Interviewer: This site on thioredoxin from Methanosarcinaceae is mostly loops, with hydrophobic side chains and exposed backbone lying near several arginines. How does a nanobody cover the greasy parts while satisfying the polar ones?

The target is: MNEDDFNESDVIEATDENWEELIENQEKPMVVMFYLPTCAHCKDIEPYFRQYATEFRDSCTFIRMNGLLSARTARRYAVRATPTFKFFCRGKPIKEEVGMVYPSILRKSIEDLVRHGNECVLHTTPMPDEVSPYE

The starting nanobody is: QWQLVESGGGLVQAGGSLRLSCTASGFTSIIEIMGWYRQTAGNEREWVALITRSMRTKYADSVKGRFTISRDNAKNTVYLQMNSLKPEDTAVYYCTAVEDTKSFGLFEFYWGQGTPVTVSS

Backbone model:
Amino acid sequence: MNEDDFNESDVIEATDENWEELIENQEKPMVVMFYLPTCAHCKDIEPYFRQYATEFRDSCTFIRMNGLLSARTARRYAVRATPTFKFFCRGKPIKEEVGMVYPSILRKSIEDLVRHGNECVLHTTPMPDEVSPYE
Amino acid sequence: QWQLVESGGGLVQAGGSLRLSCTASGFTSIIEIMGWYRQTAGNEREWVALITRSMRTKYADSVKGRFTISRDNAKNTVYLQMNSLKPEDTAVYYCTAVEDTKSFGLFEFYWGQGTPVTVSS
């Protein structure tokens, strides 16, 4: 599994080692794709994810993470499958889309996240710890 | 319904060897990736070695040259041969499997219960 073959766009490759820095210094809403190189749907959606990363680069940060090699972060956000898209607002996950997602649905979710950018910065959502649903 | 059954852990002297195995059962689809993680006291779980159905492997730097991962696709069993063991290899070793759920377009992650390995000096 070689993740390095996919890094030549506006998409940031995150790992367990740099995740805290990325989330703590969040300046824009973030969308994170948890992936595996052998995952067919991950391969199918990747070109669209890269396209959207370029298109929305001024308003949203696009990140990809290997769900097995960065298992600490994947477990922290309760990611149990790939692909999983997590949408972050003010350092907090506010939405997820799991599995086979049409590119148009993914785009709509990104547009919604960007549209609420200022509200995102102003609203606080409880940060889950590893797998910690609460009231 | 699904199970990951680990075996082969235990106590061994530094410089010794152990062979872990893990058999997957009760999965309805193909298991694409199998592998091993470990957790030492006071730390987070870290990956050790991973192997795909086509036998492509990846190792953590700390175990390269000492550990060998292999799998038997017919038995849905993954093995970890651990040679030249050091006290810092002491951990609970967890089997993992990734199922390709073709009908839903998902690769789902599963974890075993863990098997303790202690390497004494």

Designer: The structures and binding outcomes here are computed predictions, not measurements. Numbering runs sequentially along each chain, not by an antibody scheme. At the start, the binder's framework, CDR1 and CDR2 gather around target Leu68 and Leu69, while its CDR3 loop lies along target Arg80 to Thr82.

Interviewer: What does F107P do in the binder's CDR3?

Designer: It is predicted to be severely damaging. Phe107 rests against target Leu36, Thr38 and Cys39 and forms a backbone hydrogen bond with Thr82. The mutant has no reliable bound structure, but proline lacks both an aromatic ring and a backbone NH, so it may disrupt both interactions.

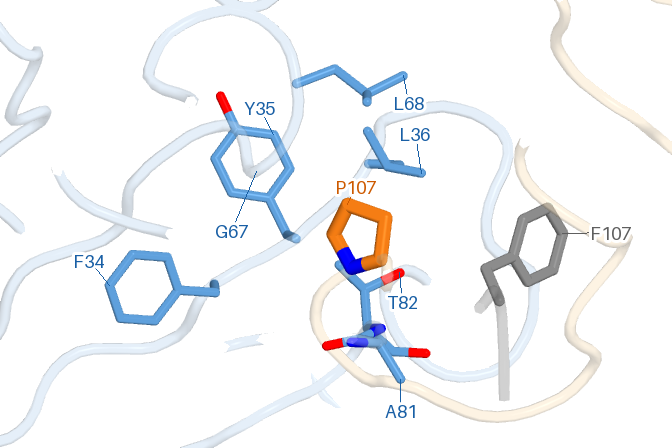
F107P overlaid on the earlier pose, with the old side chain gray, the new one orange and target residues, including Leu36 and Thr82, blue. Only one of the repeated predictions is pictured each time, with dashes for its possible hydrogen bonds; a bond that most other predictions lack is treated as absent in the text.

Interviewer: And E32K with L106Y?

Designer: Predicted affinity is far lower than the start's. Glu32 in CDR1 contacts target Thr38, and Leu106 in CDR3 covers target Ala81, Val98 and Gly99. The mutant cannot be placed with confidence, and either the reversed charge or the bulkier ring could be responsible.

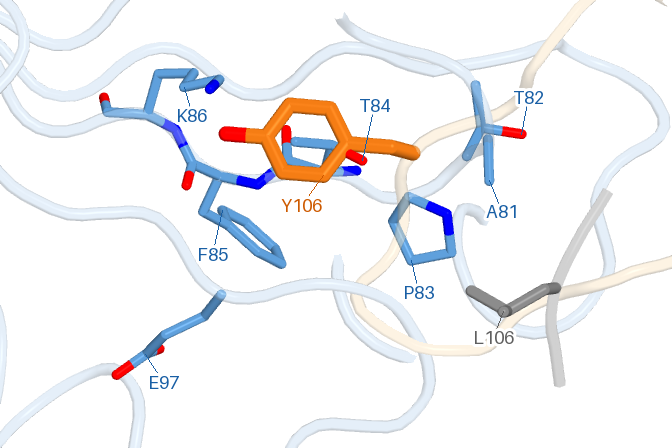
L106Y overlaid on the earlier pose, near target Ala81, Thr82 and Pro83.

Interviewer: What about K102P in CDR3?

Designer: It is predicted to improve binding, and becomes the running best. Neither lysine nor proline holds a steady target contact, though binder Phe109 gains one with target Ala81. Proline may help by restricting the loop to a suitable shape.

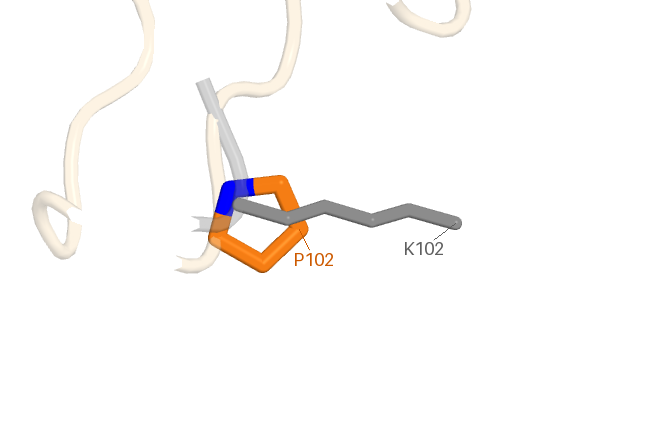
K102P, with no target residue close enough to be drawn.

Interviewer: On that background, how does G105F fare?

Designer: It is predicted to impair binding greatly. Binder Gly105 grazes target His41, Thr82, Pro83, Gly99 and Met100. No dependable pose emerges with phenylalanine, perhaps because there is no room for a ring or the loop needs glycine's flexibility.

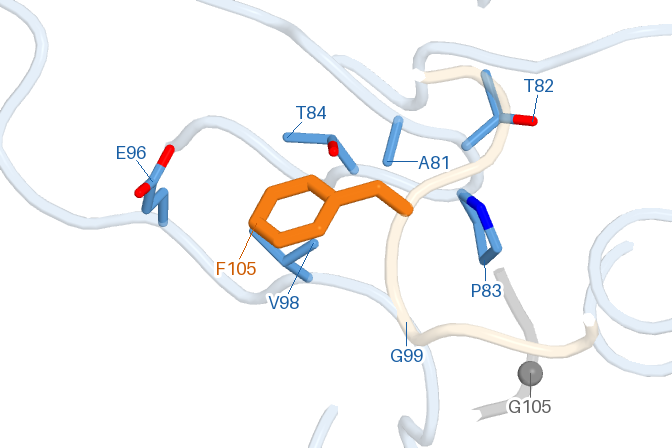
G105F overlaid on the earlier pose, near target Thr82, Pro83 and Gly99.

Interviewer: And the CDR3 charge reversal E108R?

Designer: Predicted affinity is much higher, so Arg108 joins Pro102 in the running best. Both side chains only brush target Arg80 and Ala81, and binder Arg45 loses its contact with target Arg75. These contacts do not explain so large a gain, especially with a positive charge now near target Arg80.

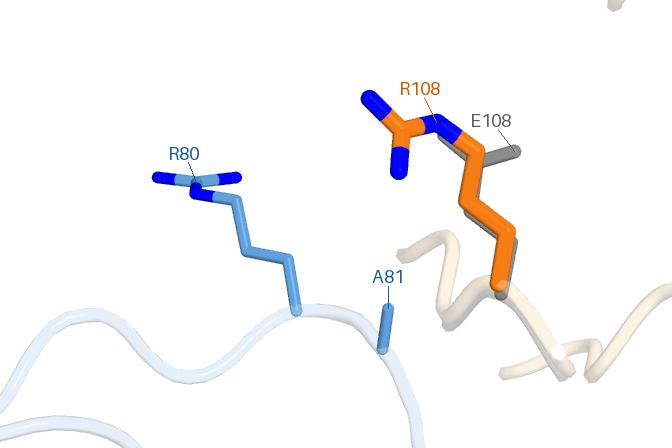
E108R beside target Arg80 and Ala81.

Interviewer: What happens with P102K and F107M together?

Designer: The pair is predicted to be damaging. Binder Met107 keeps the backbone bond to target Thr82 and the Cys39 contact, but trades Thr38 and His41 for Leu36. The running best's hydrogen bond from binder Asp100 to target His41 disappears, as does binder Leu106's contact with target Ala81. Since the favorable proline goes too, methionine cannot take all the blame.

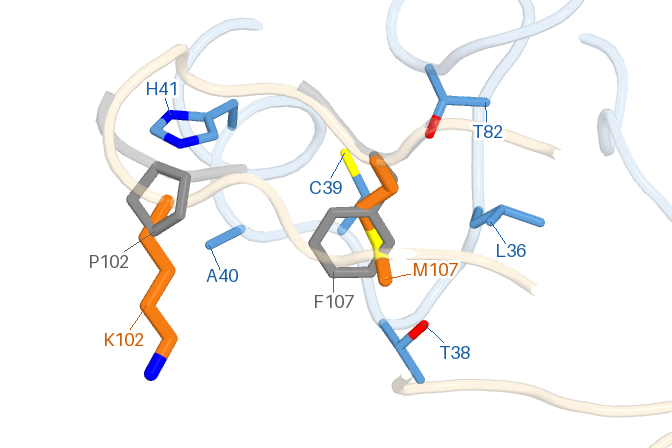
F107M and P102K, with target Leu36, Thr38, Cys39 and His41.

Interviewer: How about F107V with F109Q?

Designer: Predicted affinity is far lower, with no trustworthy pose. Binder Phe109 normally nestles among target Leu36, Gly67, Leu68 and Arg80 to Thr82, bonding to Arg80 backbone to backbone. Removing both CDR3 rings probably strips away much of the hydrophobic contact.

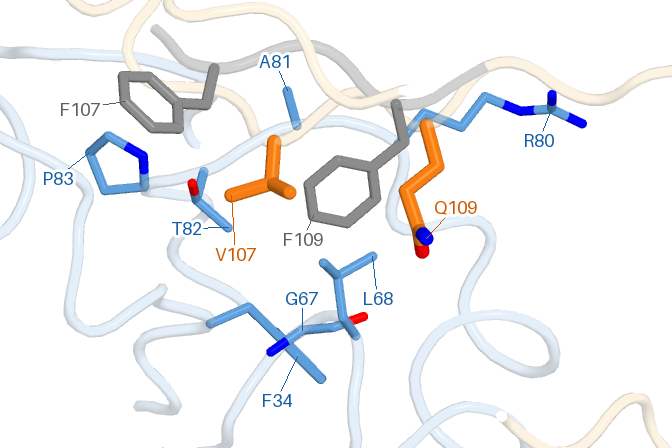
F107V and F109Q overlaid on the earlier pose, near target Leu68, Arg80 and Thr82.

Interviewer: And V98R with F109W?

Designer: This mutant is predicted to impair binding severely, and its placement is uncertain. Binder Val98, in CDR3, and Phe109 both lean on target Leu68. A long charged side chain and a larger ring may crowd that patch, though their effects cannot be separated.

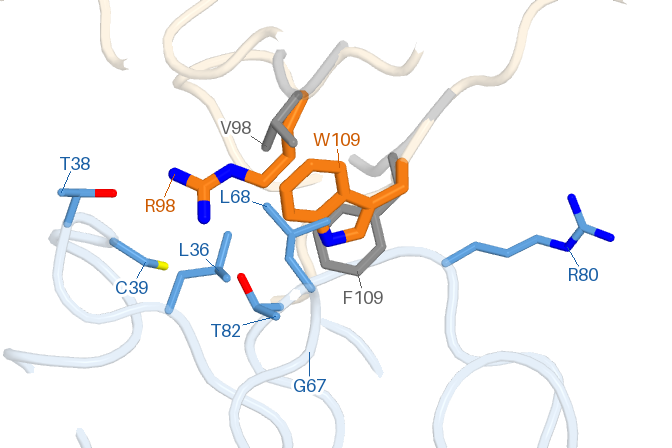
V98R and F109W overlaid on the earlier pose, near target Leu36, Gly67 and Leu68.

Interviewer: What do K58H and F107L do?

Designer: They are predicted to be highly damaging. In CDR2, histidine loses lysine's contact with target Leu69. Binder Leu107 keeps the backbone bond and reaches target Leu36 and Cys39, but not Thr38 or His41. Binder Asp100 also loses its bond to target His41, while binder Arg45 regains contact with target Arg75.

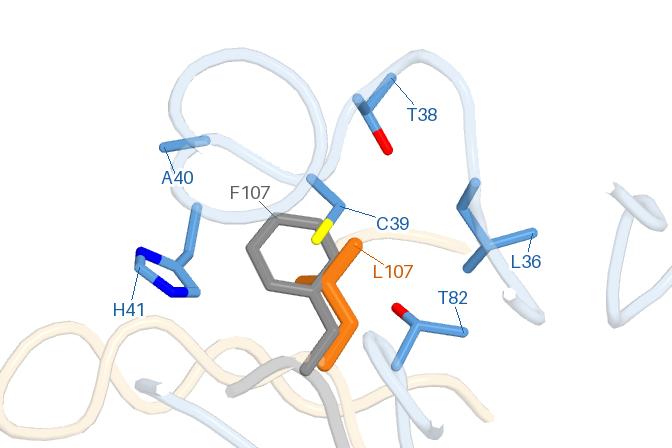
F107L among target Leu36, Thr38, Cys39 and His41.

Interviewer: What about F109M alone?

Designer: Predicted affinity is much lower. Binder Met109 retains the backbone bond to target Arg80 and picks up Val79, but gives up Leu36, Gly67 and Thr82. Although binder Phe107 now reaches target Leu36, a flexible chain seems a poor substitute for the broad, flat ring.

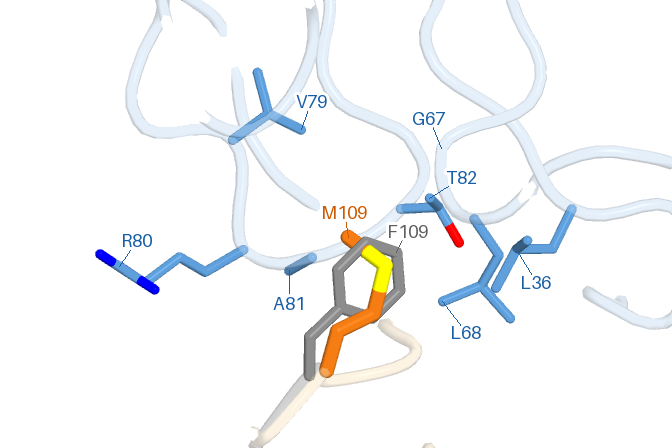
F109M among target Leu36, Leu68, Val79 and Arg80.

Interviewer: And K58N with F107L?

Designer: This pairing is predicted to impair binding sharply. Binder Asn58 only skims target Leu69, Leu107 again misses target Thr38 and His41, and binder Asp100 loses its bond, although Glu32 gains contact with target Thr38. Both leucine mutants also change binder position 58, so neither isolates the cause.

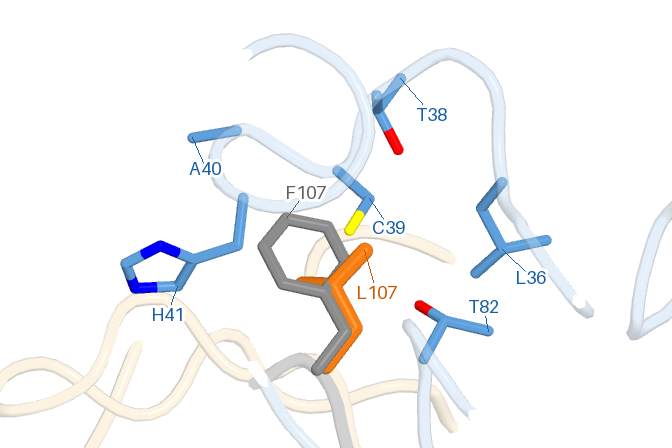
F107L with target Leu36, Cys39, His41 and Thr82.

Interviewer: How does V98Q with R108Y compare?

Designer: Its predicted affinity is far lower than the running best's. Binder Gln98 leaves target Leu68 for Leu36 and a hydrogen bond to Thr38, while binder Tyr108 settles against target Ala81. Other contacts form, but binder Ile33 loses target Leu68, and framework Tyr37 loses its bond to that residue's backbone. The new contacts apparently do not repay this rearrangement.

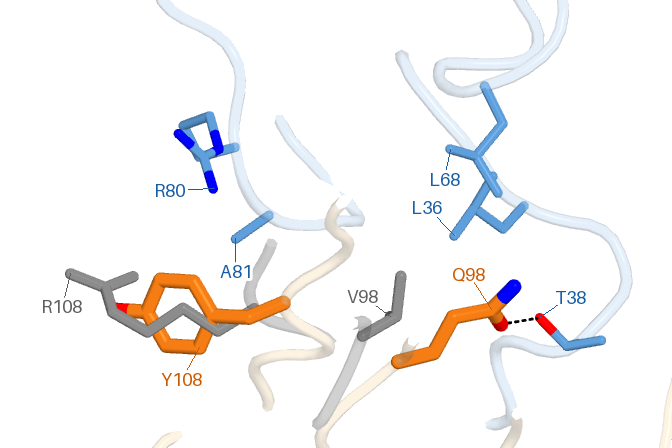
V98Q and R108Y with target Leu36, Thr38, Leu68 and Ala81.

Interviewer: What does D100E do in CDR3?

Designer: It is predicted to be very damaging, despite keeping the charge. Glutamate loses aspartate's hydrogen bond to target His41. Binder Phe107 also leaves that histidine, and the backbone bond between binder Gly105 and target Met100 goes. One extra methylene may be enough to unsettle the loop.

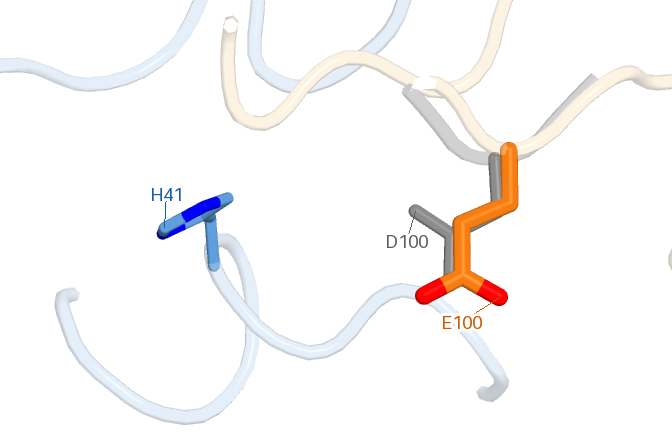
D100E beside target His41.

Interviewer: And F104L with L106Q?

Designer: The pair is predicted to be advantageous, and both enter the running best. In CDR3, Leu104 brushes target Gly99 as well as the Met100 that phenylalanine grazes. Binder Gln106 meets target Ala81 and Gly99 just as leucine does. Such similar contacts leave the gain unexplained, and neither mutation can be credited alone.

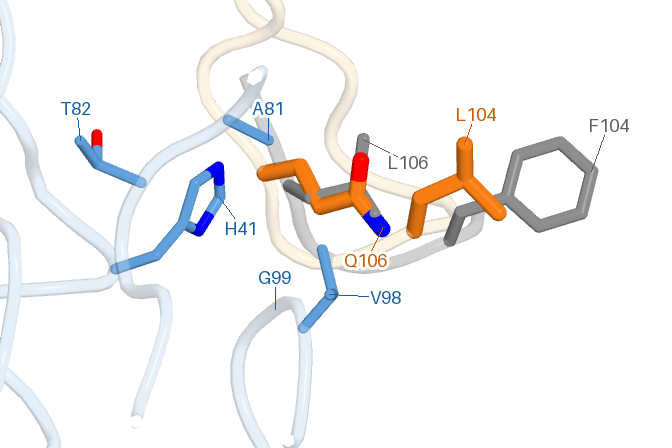
F104L and L106Q with target Ala81, Val98 and Gly99.

Interviewer: What about F107R?

Designer: Predicted affinity is far lower, and no convincing complex results. In the running best, Phe107 lies against target Leu36, Thr38, Cys39 and His41. Burying a positive charge in that largely uncharged pocket is probably costly.

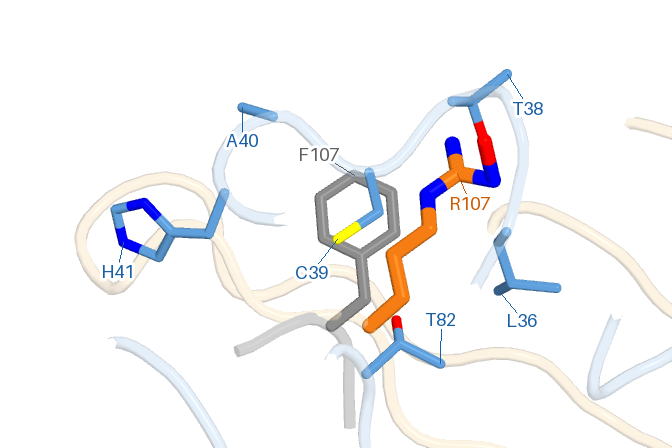
F107R overlaid on the earlier pose, near target Leu36, Cys39 and His41.

Interviewer: And Q106H with R108K?

Designer: Together they are predicted to impair binding. Binder His106 still meets target Ala81 and Gly99, and binder Lys108, like arginine, only skims target Arg80 and Ala81. The contacts offer no explanation.

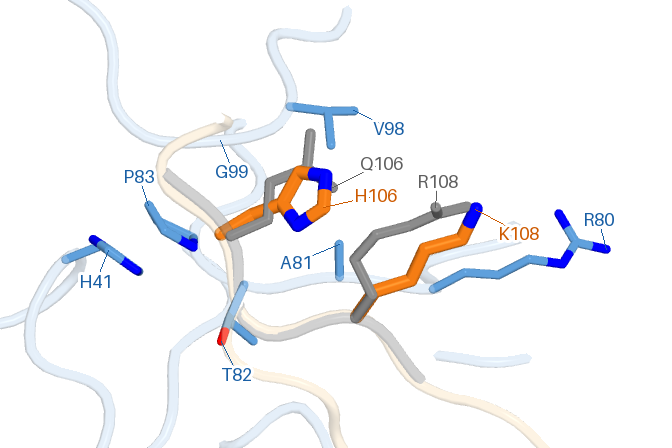
Q106H and R108K with target Arg80, Ala81 and Gly99.

Interviewer: How does F107N fare?

Designer: It is predicted to be damaging, though less so than arginine. Binder Asn107 keeps the backbone bond to target Thr82 and the Cys39 contact, but loses Leu36, Thr38 and His41. A small neutral side chain seems to fit without filling the space.

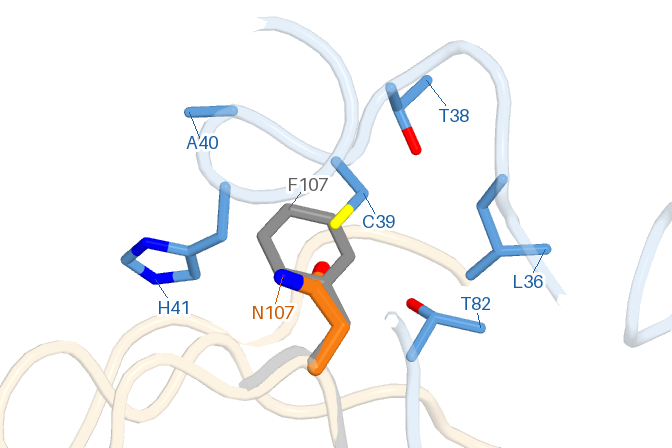
F107N among target Leu36, Cys39, His41 and Thr82.

Interviewer: And Q106H by itself?

Designer: Predicted affinity is lower, so histidine is unfavorable even with binder Arg108 retained. It contacts target Ala81 and Gly99 as glutamine does, leaving the reason unclear.

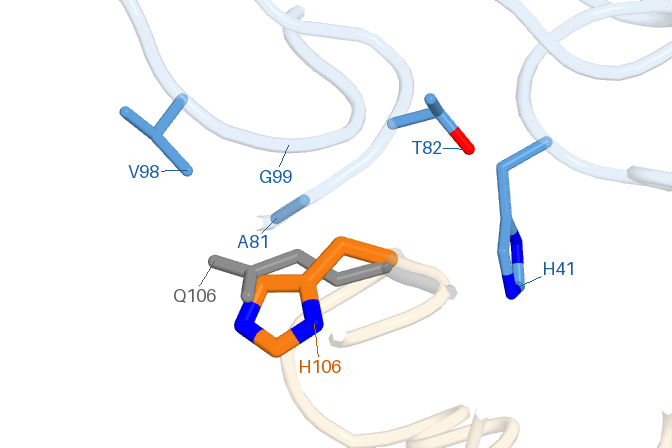
Q106H beside target Ala81, Val98 and Gly99.

Interviewer: Which design comes out best overall?

Designer: The one carrying K102P, F104L, L106Q and E108R, whose predicted affinity is far higher than the start's.

Its sequence is: QWQLVESGGGLVQAGGSLRLSCTASGFTSIIEIMGWYRQTAGNEREWVALITRSMRTKYADSVKGRFTISRDNAKNTVYLQMNSLKPEDTAVYYCTAVEDTPSLGQFRFYWGQGTPVTVSS

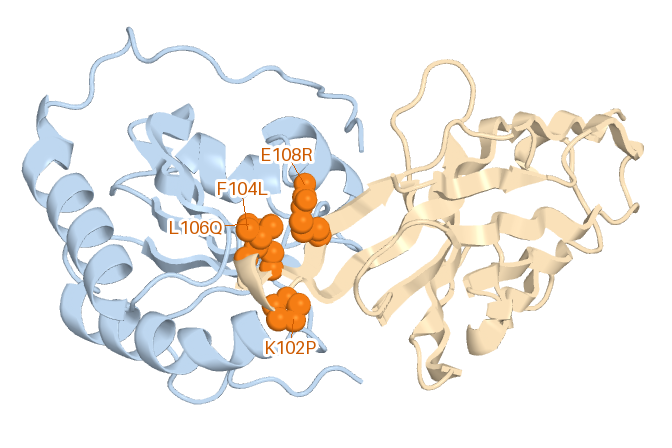
The whole final complex, with the target pale blue, the binder pale orange and side chains that differ from the start as orange spheres.

Interviewer: So what does this target want from a binder?

Designer: The predictions favor a CDR3 that bonds backbone to backbone with target Arg80, Thr82 and Met100, with phenylalanines at binder positions 107 and 109 covering the surface around target Cys39 and Leu68. They also favor glycine at binder position 105 and a short aspartate at 100 to meet target His41. Around target Leu68 and Leu69, the best design keeps binder Ile33, Tyr37, Trp47, Leu50, Lys58 and Val98, though none is varied alone.

The predicted gains lie beside those anchors: proline at 102, arginine at 108, and leucine at 104 together with glutamine at 106. The predictions argue against replacing either anchoring phenylalanine, adding bulk at 105, lengthening Asp100 or placing histidine at 106.